Client: The target is bacterial protein-L-isoaspartate O-methyltransferase: MRYSDEEIRKYFMQLDRSRFIDEQKELAVLDRPLPIGHGQTISQPSLVLTMTLKLELDSEDKVLEIGTGSGFQTALLSKFSHAVYTVERIRALHERARERLTDLGYRNIHFHYGDGHEGWEEHAPYDKIMVTAAAEEMPENLIKQLAPGGRMIIPVGSFFGQELKLIEKDDKGRISESTIEHVMFVKFKKDVE

The starting antibody Fv, numbered sequentially along each chain, is: VH: QVQLQQPGAELVKPGASVKLSCKASGYTSTKDRMHWVKQRPGRGLEWIGRISMYKGITAYNEKFKSKATLTVDKPSSTAYMALSSLTSADSAVYYCAREITRNRKEEYYWGQGTTLTVSS VL: QAVVTQESALTTSPGETVTLTCRSSTGAVTTSNYANWVQEKPDHLFTGLIGGTSNRNPGVPARFSGSLIGDKAALTITGGQTEDEAIYFCALRFKDNWVFGGGTKLTVL

Structure prediction before any mutation:
Amino acid sequence: MRYSDEEIRKYFMQLDRSRFIDEQKELAVLDRPLPIGHGQTISQPSLVLTMTLKLELDSEDKVLEIGTGSGFQTALLSKFSHAVYTVERIRALHERARERLTDLGYRNIHFHYGDGHEGWEEHAPYDKIMVTAAAEEMPENLIKQLAPGGRMIIPVGSFFGQELKLIEKDDKGRISESTIEHVMFVKFKKDVE
Amino acid sequence: QVQLQQPGAELVKPGASVKLSCKASGYTSTKDRMHWVKQRPGRGLEWIGRISMYKGITAYNEKFKSKATLTVDKPSSTAYMALSSLTSADSAVYYCAREITRNRKEEYYWGQGTTLTVSS
Amino acid sequence: QAVVTQESALTTSPGETVTLTCRSSTGAVTTSNYANWVQEKPDHLFTGLIGGTSNRNPGVPARFSGSLIGDKAALTITGGQTEDEAIYFCALRFKDNWVFGGGTKLTVL
């Protein structure tokens, strides 16, 4: 069953961002990104919520997340989905997020250390896709892995011109695109570290 | 046009099992869900459970978890509900109700119901 | 266990506006409960009217509308007709479960 915005906001307000960082935990209440090492950040809380609400999550959804990062976004997706498949290219972040999310009791998350541009084809298609790093161009492989009736949210553009895009695939496979807002994410990089 | 076809009646003996069918036609969607509802005389409606027609994912009312099993045959667009270990309390009219999402809005369509009689 | 409560009976007249309500024992009804309204006419004829609180099924007359009023879900029939005499059930979602109300018998005199 589709989750209401109110259900998602209620859980989000209870989610403690300080549990998803190892340093500067006192800053976790601020509505801004914070560093998590390796040139990466834990996302701005209000942006995490906006992106989650735009996916229109359903209890039957199979979700692909590109950029596990701290696992903060992953936890929110996990709560409101059937299963989450999350990809992280940075081994240290991948291992730490897996440990953290397991310790916090999330049980429907599948972790992959890999290049996010490839998605995770073994378990495709996905009802919802979330990308938390800015792509210079719309990634064709991720759109191919999006199920009919699915939604994808992704930042697209250069550092000064990133727009958060919503991609919808209808039941016949036709794609539509819309812009939600201007954003600033870390770059969507190829290969692993 | 969305249509649901259910058999009109089933007569079974106590202790047996039965498999009730609900054939859907018309619209198709990856977000189709089939609900099952029990109605007994002088009693209201009870939700039994639902199944995703595309994915086969189920949810059950806890009261019916050991009584009912929901399945789907995708090629024929037919949902099934198996009821086990039948007693006279299982005598009722059973409806399927199809949930379709169009333009982000939920629509509900009901079958005519199957009257199940459990009698020796 | 959640209990969903409806008026047992209401009477109206042709052309009048009537509102049926649907209350939850667990608190205020919200959009999270995805209020559903179904009409039952003689010989177990069920017609879906409203889903997702306010979404009218195709082919359902515009005089039927769904909303939230105060702490309750509501079905409003604006300018009721004699053929609207029926039993009206609401259903509310609680997580993955649905609970039906007892039904409201609407008499149109």
């Amino acid at each position: 069953m589709r989750y209401s915005d109110e259900e998602i906001r209620k859980y989000f307000m209870q989610l403690d961002r300080s549990r998803f960082i190892d340093e500067q935990k006192e800053l976790a209440v601020l509505d801004r990104p914070l560093p998590i090492g390796h040139g990466q950040t834990i996302s701005q809380p209000s942006l995490v919520l906006t992106m989650t609400l735009k996916l229109e999550l359903d209890s039957e959804d199979k979700v692909l997340e590109i950029g596990t990062g701290s696992g903060f976004q992953t936890a929110l997706l996990s709560k409101f989905s059937h299963a989450v498949y999350t990809v992280e290219r940075i081994r240290a972040l991948h291992e730490r997020a897996r440990e953290r999310l397991t310790d916090l009791g999330y049980r429907n998350i599948h972790f992959h250390y890999g290049d996010g541009h490839e998605g995770w084809e073994e378990h495709a298609p996905y009802d919802k896709i979330m990308v938390t790093a800015a792509a210079e161009e719309m990634p064709e492989n991720l759109i191919k892995q999006l199920a009919p009736g699915g939604r994808m949210i992704i930042p697209v553009g250069s550092f000064f011109g990133q727009e958060l895009k919503l991609i919808e695939k209808d039941d016949k496979g036709r794609i539509s695109e819309s812009t939600i807002e201007h954003v600033m994410f870390v770059k969507f990089k190829k290969d692993v570290e | 046009q969305v249509q649901l076809q259910q058999p009109g009646a089933e007569l079974v003996k106590p202790g047996a099992s039965v498999k009730l069918s609900c054939k859907a036609s018309g619209y198709t969607s990856t977000k189709d869900r089939m609900h099952w509802v029990k109605q007994r005389p002088g009693r209201g409606l009870e939700w039994i459970g639902r199944i995703s027609m595309y994915k086969g994912i189920t949810a059950y009312n806890e009261k019916f978890k050991s009584k009912a099993t929901l399945t789907v045959d995708k090629p024929s667009s037919t949902a099934y509900m198996a009821l086990s270990s039948l007693t006279s309390a299982d005598s009722a009219v059973y409806y399927c109700a199809r949930e379709i999402t169009r333009n982000r809005k939920e629509e509900y369509y009901w079958g005519q119901g199957t009257t199940l009689t459990v009698s020796s | 266990q959640a209990v969903v409560t409806q008026e047992s009976a209401l009477t109206t007249s042709p052309g009048e506006t009537v509102t049926l309500t649907c209350r939850s024992s667990t608190g205020a009804v919200t959009t999270s409960n995805y209020a559903n309204w179904v009409q039952e006419k003689p010989d177990h004829l069920f017609t879906g009217l409203i889903g997702g609180t306010s979404n009218r099924n195709p082919g359902v007359p515009a005089r039927f509308s769904g909303s939230l009023i105060g702490d309750k879900a509501a079905l409003t029939i604006t300018g009721g007709q004699t053929e609207d005499e029926a039993i009206y059930f609401c259903a509310l979602r609680f997580k993955d479960n649905w609970v039906f109300g007892g039904g409201t018998k609407l008499t149109v005199l």

Consultant: All structures and binding effects here are computed, not measured, and may be mistaken.

Client: Is VH Thr30Ile + Lys31Ala expected to enhance or reduce affinity?

Consultant: Expected to reduce it. In CDR-H1, Thr30 hydrogen-bonds to target Asp171 and the Pro148 backbone, while Lys31 only grazes target Gly149. Isoleucine lacks the hydroxyl for those bonds, but the mutant has no reliable pose, so the cause is uncertain.

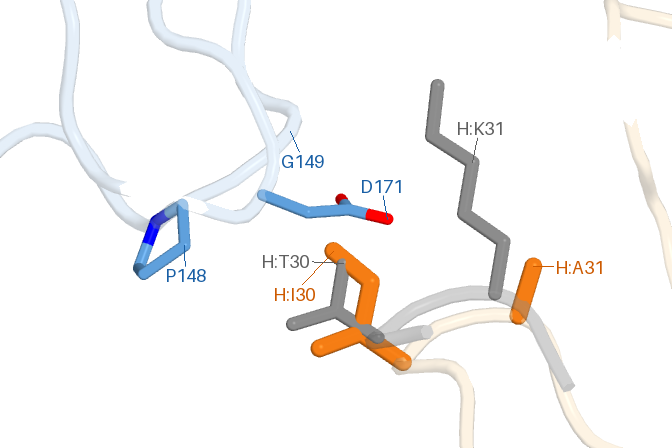
VH Thr30Ile + Lys31Ala near target Pro148, Gly149 and Asp171, with old side chains gray, new ones orange and target residues blue. The close-ups each come from a single predicted structure, whose polar contacts are dashed; a bond that most other predictions lack is treated as absent in the text.

Client: What's the binding outcome of VH Arg104Met + VL Arg93Ser?

Consultant: A predicted reduction. VH Arg104, in CDR-H3, forms a salt bridge with target Glu56. VL Arg93, in CDR-L3, pairs with target Glu7, packs against Met1 and hydrogen-bonds to the Arg2 backbone. Both charges go, and no dependable pose shows which matters more.

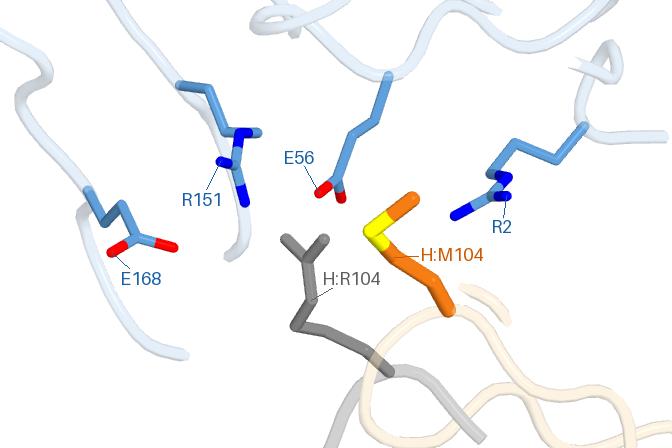
VH Arg104Met near target Arg2, Glu56 and Arg151.

Client: Could VH Thr30Phe + Ile57Phe weaken the interaction?

Consultant: Unlikely; it is predicted to strengthen it. Phe30 trades threonine's hydrogen bonds for packing against target Pro148 and Asp171. In CDR-H2, Phe57 keeps isoleucine's contact with target Glu60 and also reaches His82. The broad rings probably cover more surface, though their shares can't be separated. This becomes the running best.

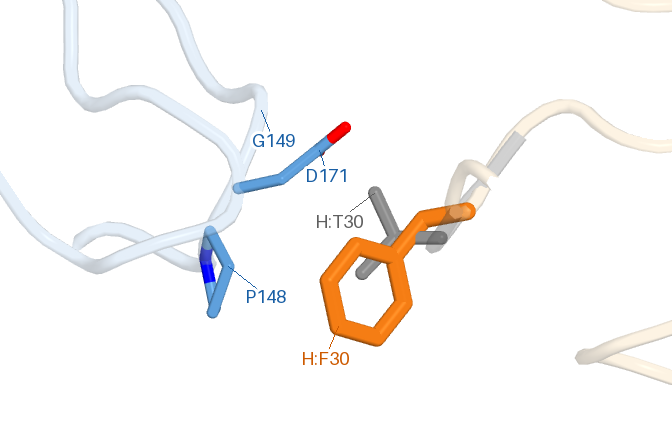
VH Thr30Phe near target Pro148 and Asp171.

Client: Should VH Phe30Thr + Arg33Lys + Lys55His + Arg104Lys raise or lower affinity?

Consultant: It should lower it sharply, by prediction. Besides removing the Phe30 ring, it alters the salt bridges from Arg33 to target Asp58 and Glu60, Lys55 to target Asp127, and Arg104 to target Glu56. Without a trustworthy pose, no single mutation can be blamed.

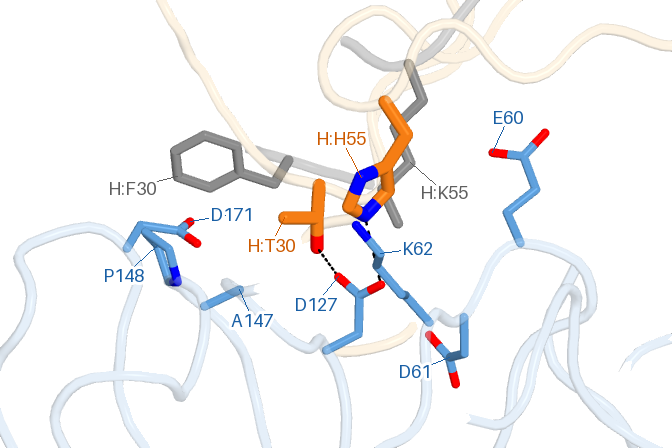
VH Lys55His and Phe30Thr near target Glu60, Asp127, Pro148 and Asp171.

Client: What comes of VH Arg104Thr + VL Thr30Asp + Ser32Asn + Asp96Gly?

Consultant: A large predicted reduction. VH Arg104's salt bridge is forfeited. In CDR-L1, Thr30 and Ser32 had hydrogen-bonded to target Glu6 and Ser4 respectively, while VL Asp96 made little contact. Aspartate might repel target Glu6, but the pose is too uncertain to tell.

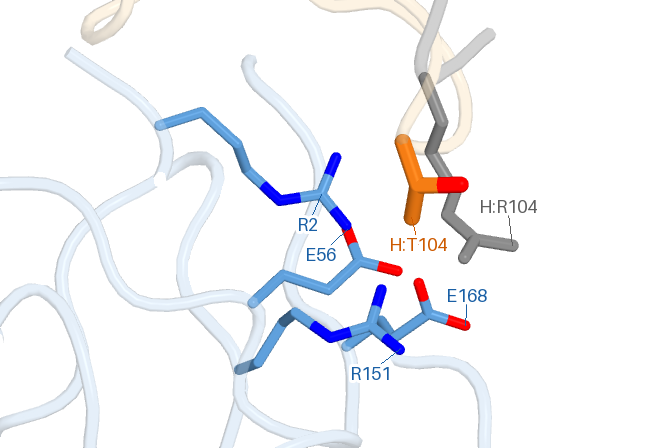
VH Arg104Thr near target Arg2, Glu56 and Arg151.

Client: Could VH Ser52Thr + VL Ser32Ala weaken binding?

Consultant: Yes, the model has it much weaker. VH Ser52 hydrogen-bonds to target Glu60, and VL Ser32 to target Ser4. Alanine loses the hydroxyl, and threonine adds a methyl that may crowd the site. No credible pose emerges to test either idea.

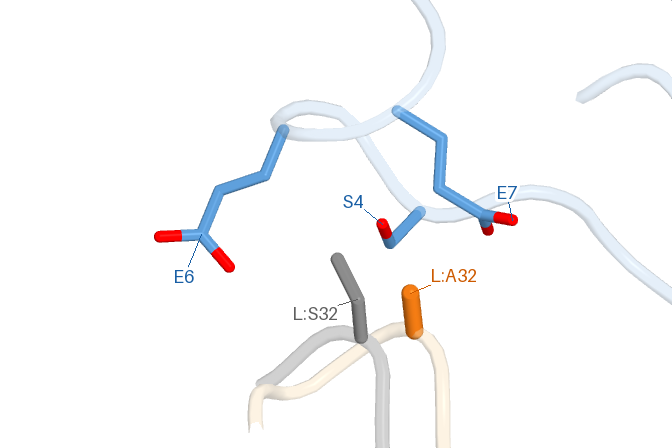
VL Ser32Ala near target Ser4, Glu6 and Glu7.

Client: Is VH Phe30Thr + Lys55His expected to enhance or reduce affinity?

Consultant: Expected to reduce it greatly, with no reliable pose. Lys55 pairs with target Asp127 and hydrogen-bonds to the Glu60 backbone; histidine is shorter and mostly neutral. Since the starting design accommodated Thr30, I suspect Lys55His, although losing the ring may contribute.

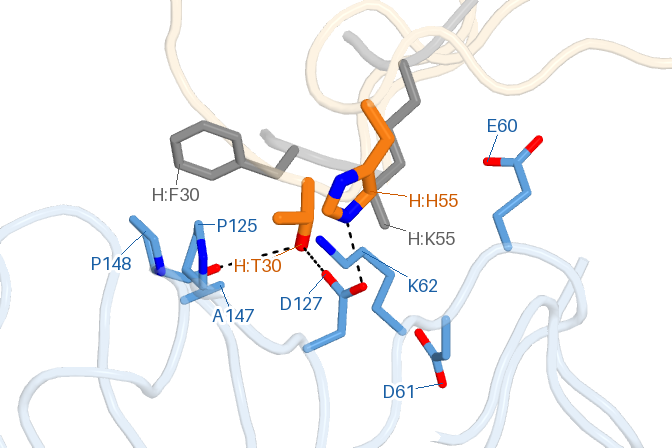
VH Lys55His and Phe30Thr near target Glu60, Asp127 and Pro148.

Client: What's the outcome of VH Arg104Met + VL Tyr34Trp?

Consultant: A predicted improvement, and the new running best. VH Met104 loses the salt bridge but packs against target Glu56 and Arg151, keeps its backbone bond to Arg2, and removes a positive charge beside Arg151. VL Trp34 exchanges tyrosine's hydrogen bonds and Ser4 contact on the target for packing against Arg2. Methionine's acceptance here suggests VL Arg93Ser caused the earlier loss, though the backgrounds differ.

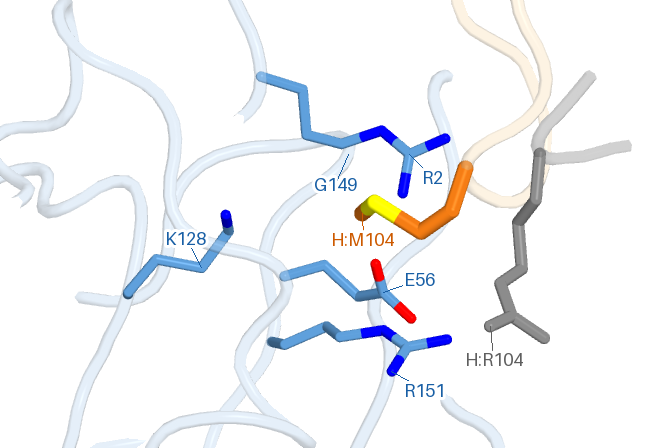
VH Arg104Met near target Arg2, Glu56 and Arg151.

Client: Could VH Lys31Arg + Asp32Gly + Met104Lys + VL Trp34Phe weaken the interaction?

Consultant: Unlikely; the prediction is stronger binding. At VH 31, lysine paired with target Asp61 but sat near Lys128; arginine instead pairs with Asp127, hydrogen-bonds to the Pro148 backbone and rests against Gly149. VH Lys104 gains a salt bridge to target Asp5 and a hydrogen bond to the Leu53 backbone. VL Phe34 packs against target Arg2 and Ser4, while VH 32 makes no lasting contact either way. Better-placed charges may explain the gain, and all four mutations enter the running best.

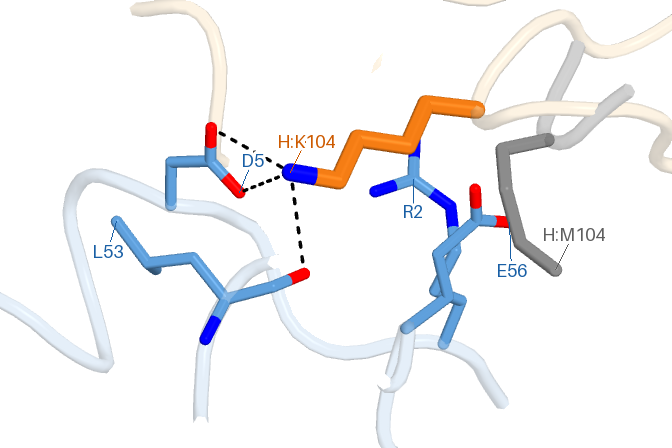
VH Met104Lys near target Arg2, Asp5, Leu53 and Glu56, with the old binder laid onto the new pose.

Client: Would VH Ser52Tyr + Lys104Asn enhance or reduce affinity?

Consultant: It is expected to reduce it greatly. Tyr52 lies against target Glu60 without serine's hydrogen bond. Asn104 hydrogen-bonds to target Arg2 but loses Asp5 and Leu53. Either change could be responsible.

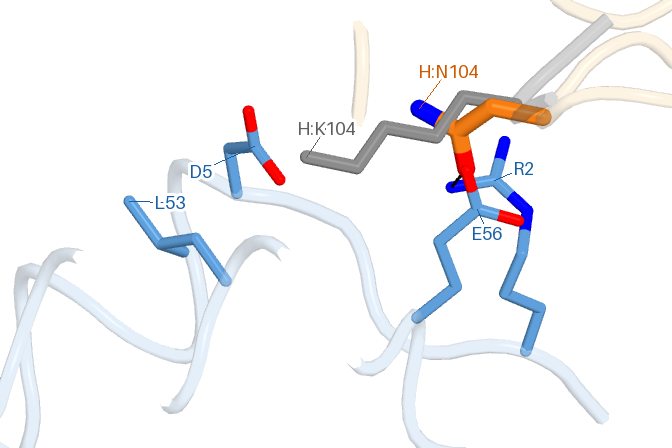
VH Lys104Asn near target Arg2, Asp5, Leu53 and Glu56.

Client: What happens to binding with VH Phe57Trp + Lys104Asn?

Consultant: No meaningful shift is predicted, so the running best stands. Trp57 covers target Glu60 and His82 as phenylalanine did. Asn104 again gives up target Asp5 while bonding to Arg2. Unless tryptophan is compensating, this points to Ser52Tyr as the previous design's main problem.

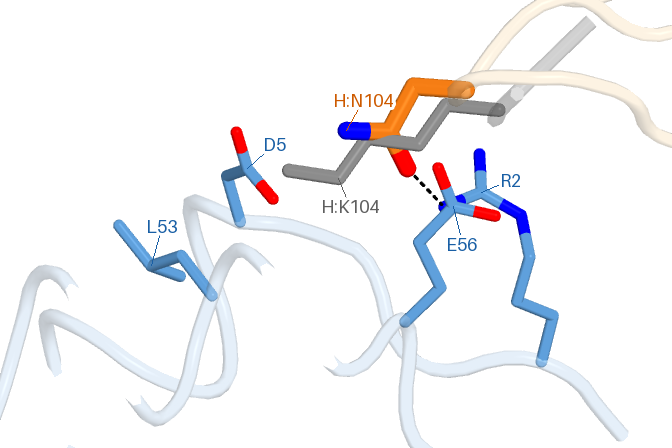
VH Lys104Asn beside target Arg2, Asp5, Leu53 and Glu56.

Client: Could VH Phe30Tyr + Ser52Asp weaken binding?

Consultant: Yes, the model suggests it does. Tyr30 has no steady hold on target Pro148 or Asp171, and VH Arg31 slips off target Gly149. Asp52 replaces the hydrogen bond to target Glu60 with a neighboring negative charge, which probably repels it.

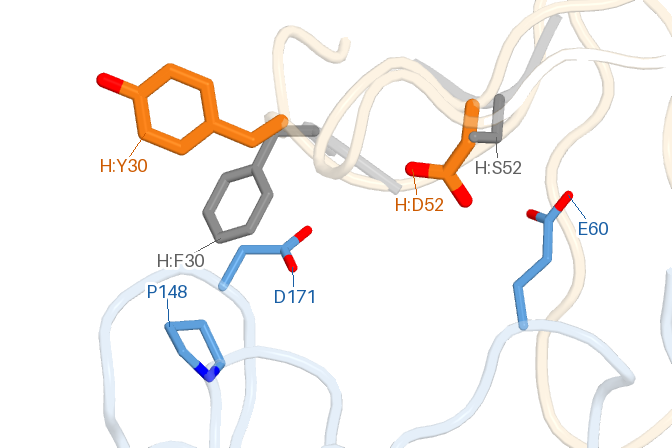
VH Phe30Tyr + Ser52Asp near target Glu60, Pro148 and Asp171.

Client: Is VH Ser29Thr + VL Asp96Phe expected to enhance or reduce affinity?

Consultant: Expected to do neither. VH Thr29 preserves the hydrogen bond to target Asp171. VL Phe96 keeps the contact with target Met1 and adds Ser59, without evident benefit. Neither mutation is kept.

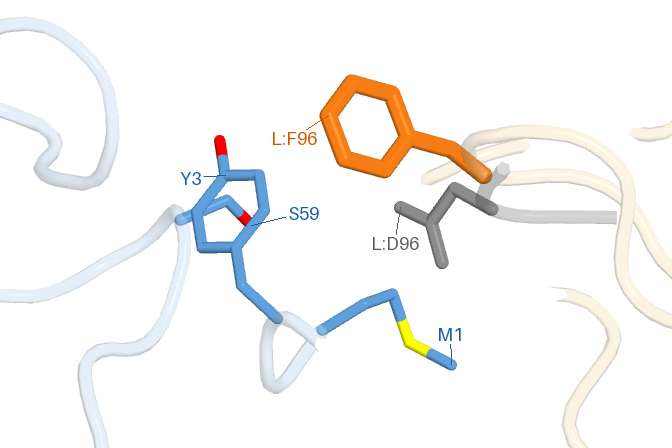
VL Asp96Phe near target Met1, Tyr3 and Ser59.

Client: What's the binding outcome of VH Arg33Asn + VL Thr30Asp?

Consultant: No real change is predicted, and the running best stays. Yet VH Asn33 loses the salt bridges to target Asp58 and Glu60, VL Asp30 replaces a hydrogen bond to target Glu6 with a like charge, and VL Ser32 loses its hydrogen bonds. The contacts don't explain this tolerance.

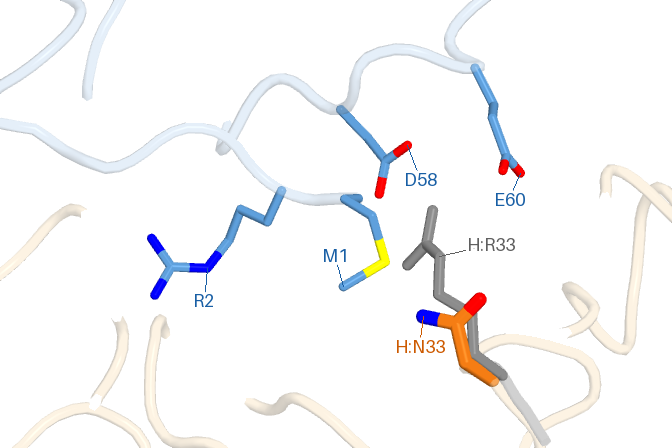
VH Arg33Asn near target Met1, Asp58 and Glu60.

Client: Could VH Tyr27His + VL Ser32Arg weaken the interaction?

Consultant: Unlikely; predicted binding stays similar, and neither is adopted. VH 27 has no steady contact before or after. VL Arg32 loses serine's bond to target Ser4 and approaches the positive Lys10, but packs against Glu6 and Glu7, while VL Thr31 gains a hydrogen bond to target Glu6. These may cancel out.

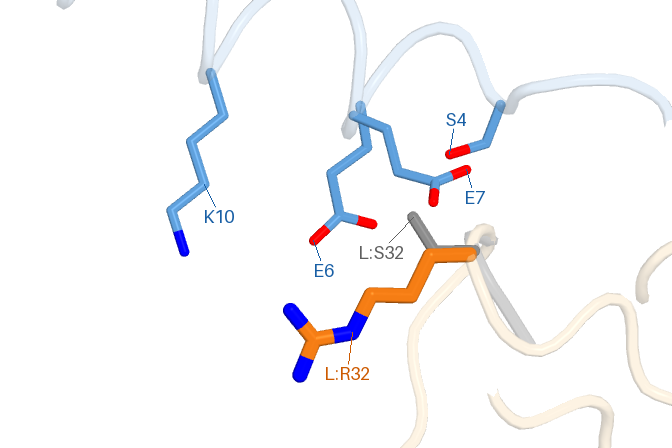
VL Ser32Arg near target Ser4, Glu6, Glu7 and Lys10.

Client: Should VH Phe30Thr + Phe57Ile + Asn103Gly + Lys104Ser raise or lower affinity?

Consultant: A steep drop is expected. Thr30 loses target Pro148, Ile57 loses His82, Gly103 loses the hydrogen bond to Arg151, and Ser104 keeps only a backbone bond to Glu56. VL Arg93's salt bridge to target Glu7 also goes. Shrinking so many side chains probably loosens the whole interface.

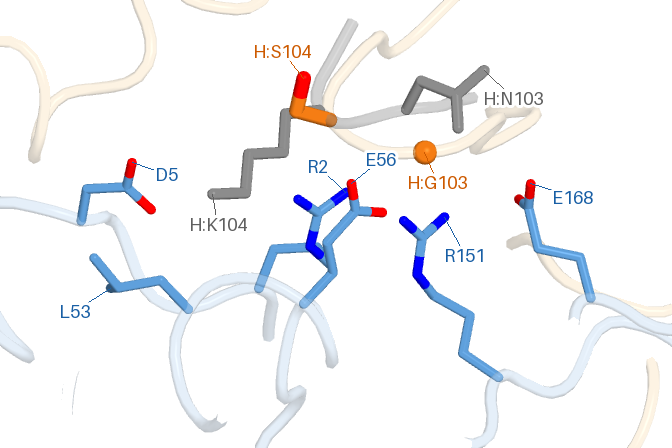
VH Lys104Ser and Asn103Gly near target Arg2, Asp5, Glu56 and Arg151.

Client: What results from VH Thr28Lys + Arg50Phe + Ser52Leu + VL Thr31Ala?

Consultant: A large predicted reduction, with no dependable pose. Both threonines only brushed the target, whereas VH Arg50 formed a salt bridge and Ser52 a hydrogen bond with target Glu60. Hydrophobic replacements would deprive that carboxylate of two partners, the likeliest explanation.

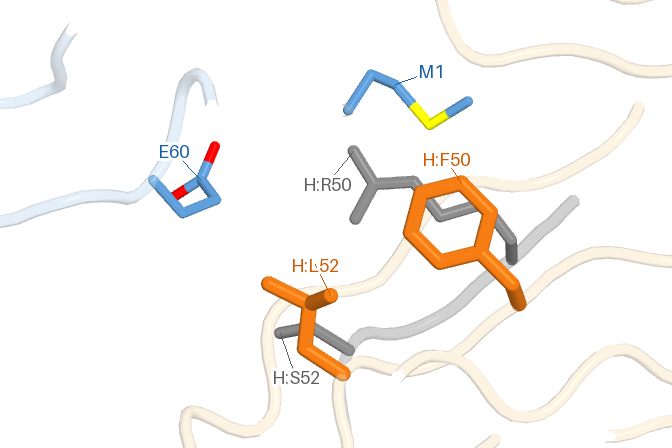
VH Arg50Phe and Ser52Leu near target Met1 and Glu60.

Client: Which design is best overall?

Consultant: The one carrying VH Thr30Phe + Lys31Arg + Asp32Gly + Ile57Phe + Arg104Lys + VL Tyr34Phe. It is predicted to bind far better than the start, with a confidently modelled interface: VH: QVQLQQPGAELVKPGASVKLSCKASGYTSFRGRMHWVKQRPGRGLEWIGRISMYKGFTAYNEKFKSKATLTVDKPSSTAYMALSSLTSADSAVYYCAREITRNKKEEYYWGQGTTLTVSS VL: QAVVTQESALTTSPGETVTLTCRSSTGAVTTSNFANWVQEKPDHLFTGLIGGTSNRNPGVPARFSGSLIGDKAALTITGGQTEDEAIYFCALRFKDNWVFGGGTKLTVL

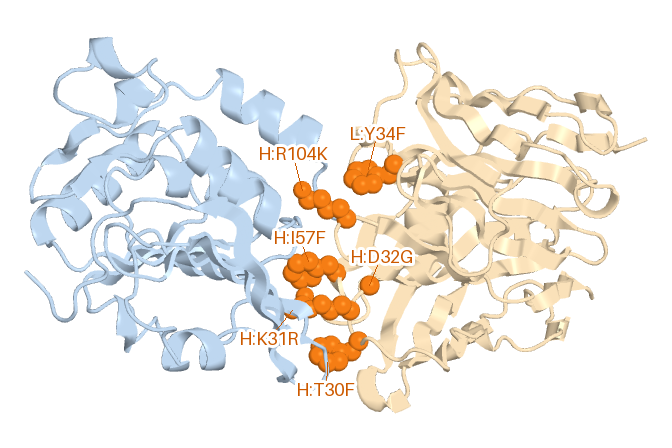
The final complex, with the target pale blue, the binder pale orange and side chains that differ from the start as orange spheres.

Client: What does this target want from a binder?

Consultant: The predictions favor positive and hydrogen-bonding side chains against its acidic loops: VH Arg50 and Ser52 at target Glu60, and VH Arg31 and Lys55 at target Asp127. They also favor aromatic packing, with VH Phe30 on target Pro148 and phenylalanine or tryptophan at VH 57 on target His82.

At the target's N-terminus, the favored arrangement has VL Arg93 against Met1 and Glu7, and an aromatic VL 34 against Arg2. VH Lys104 reaches target Asp5, though methionine and asparagine also appear in designs that fare well. VH Arg33's salt bridges seem dispensable.

Avoid bulk or negative charge at VH 52, histidine at VH 55, and removing VH Arg50 or VL Arg93. Every design that did so fared worse in the predictions, though always with other mutations alongside.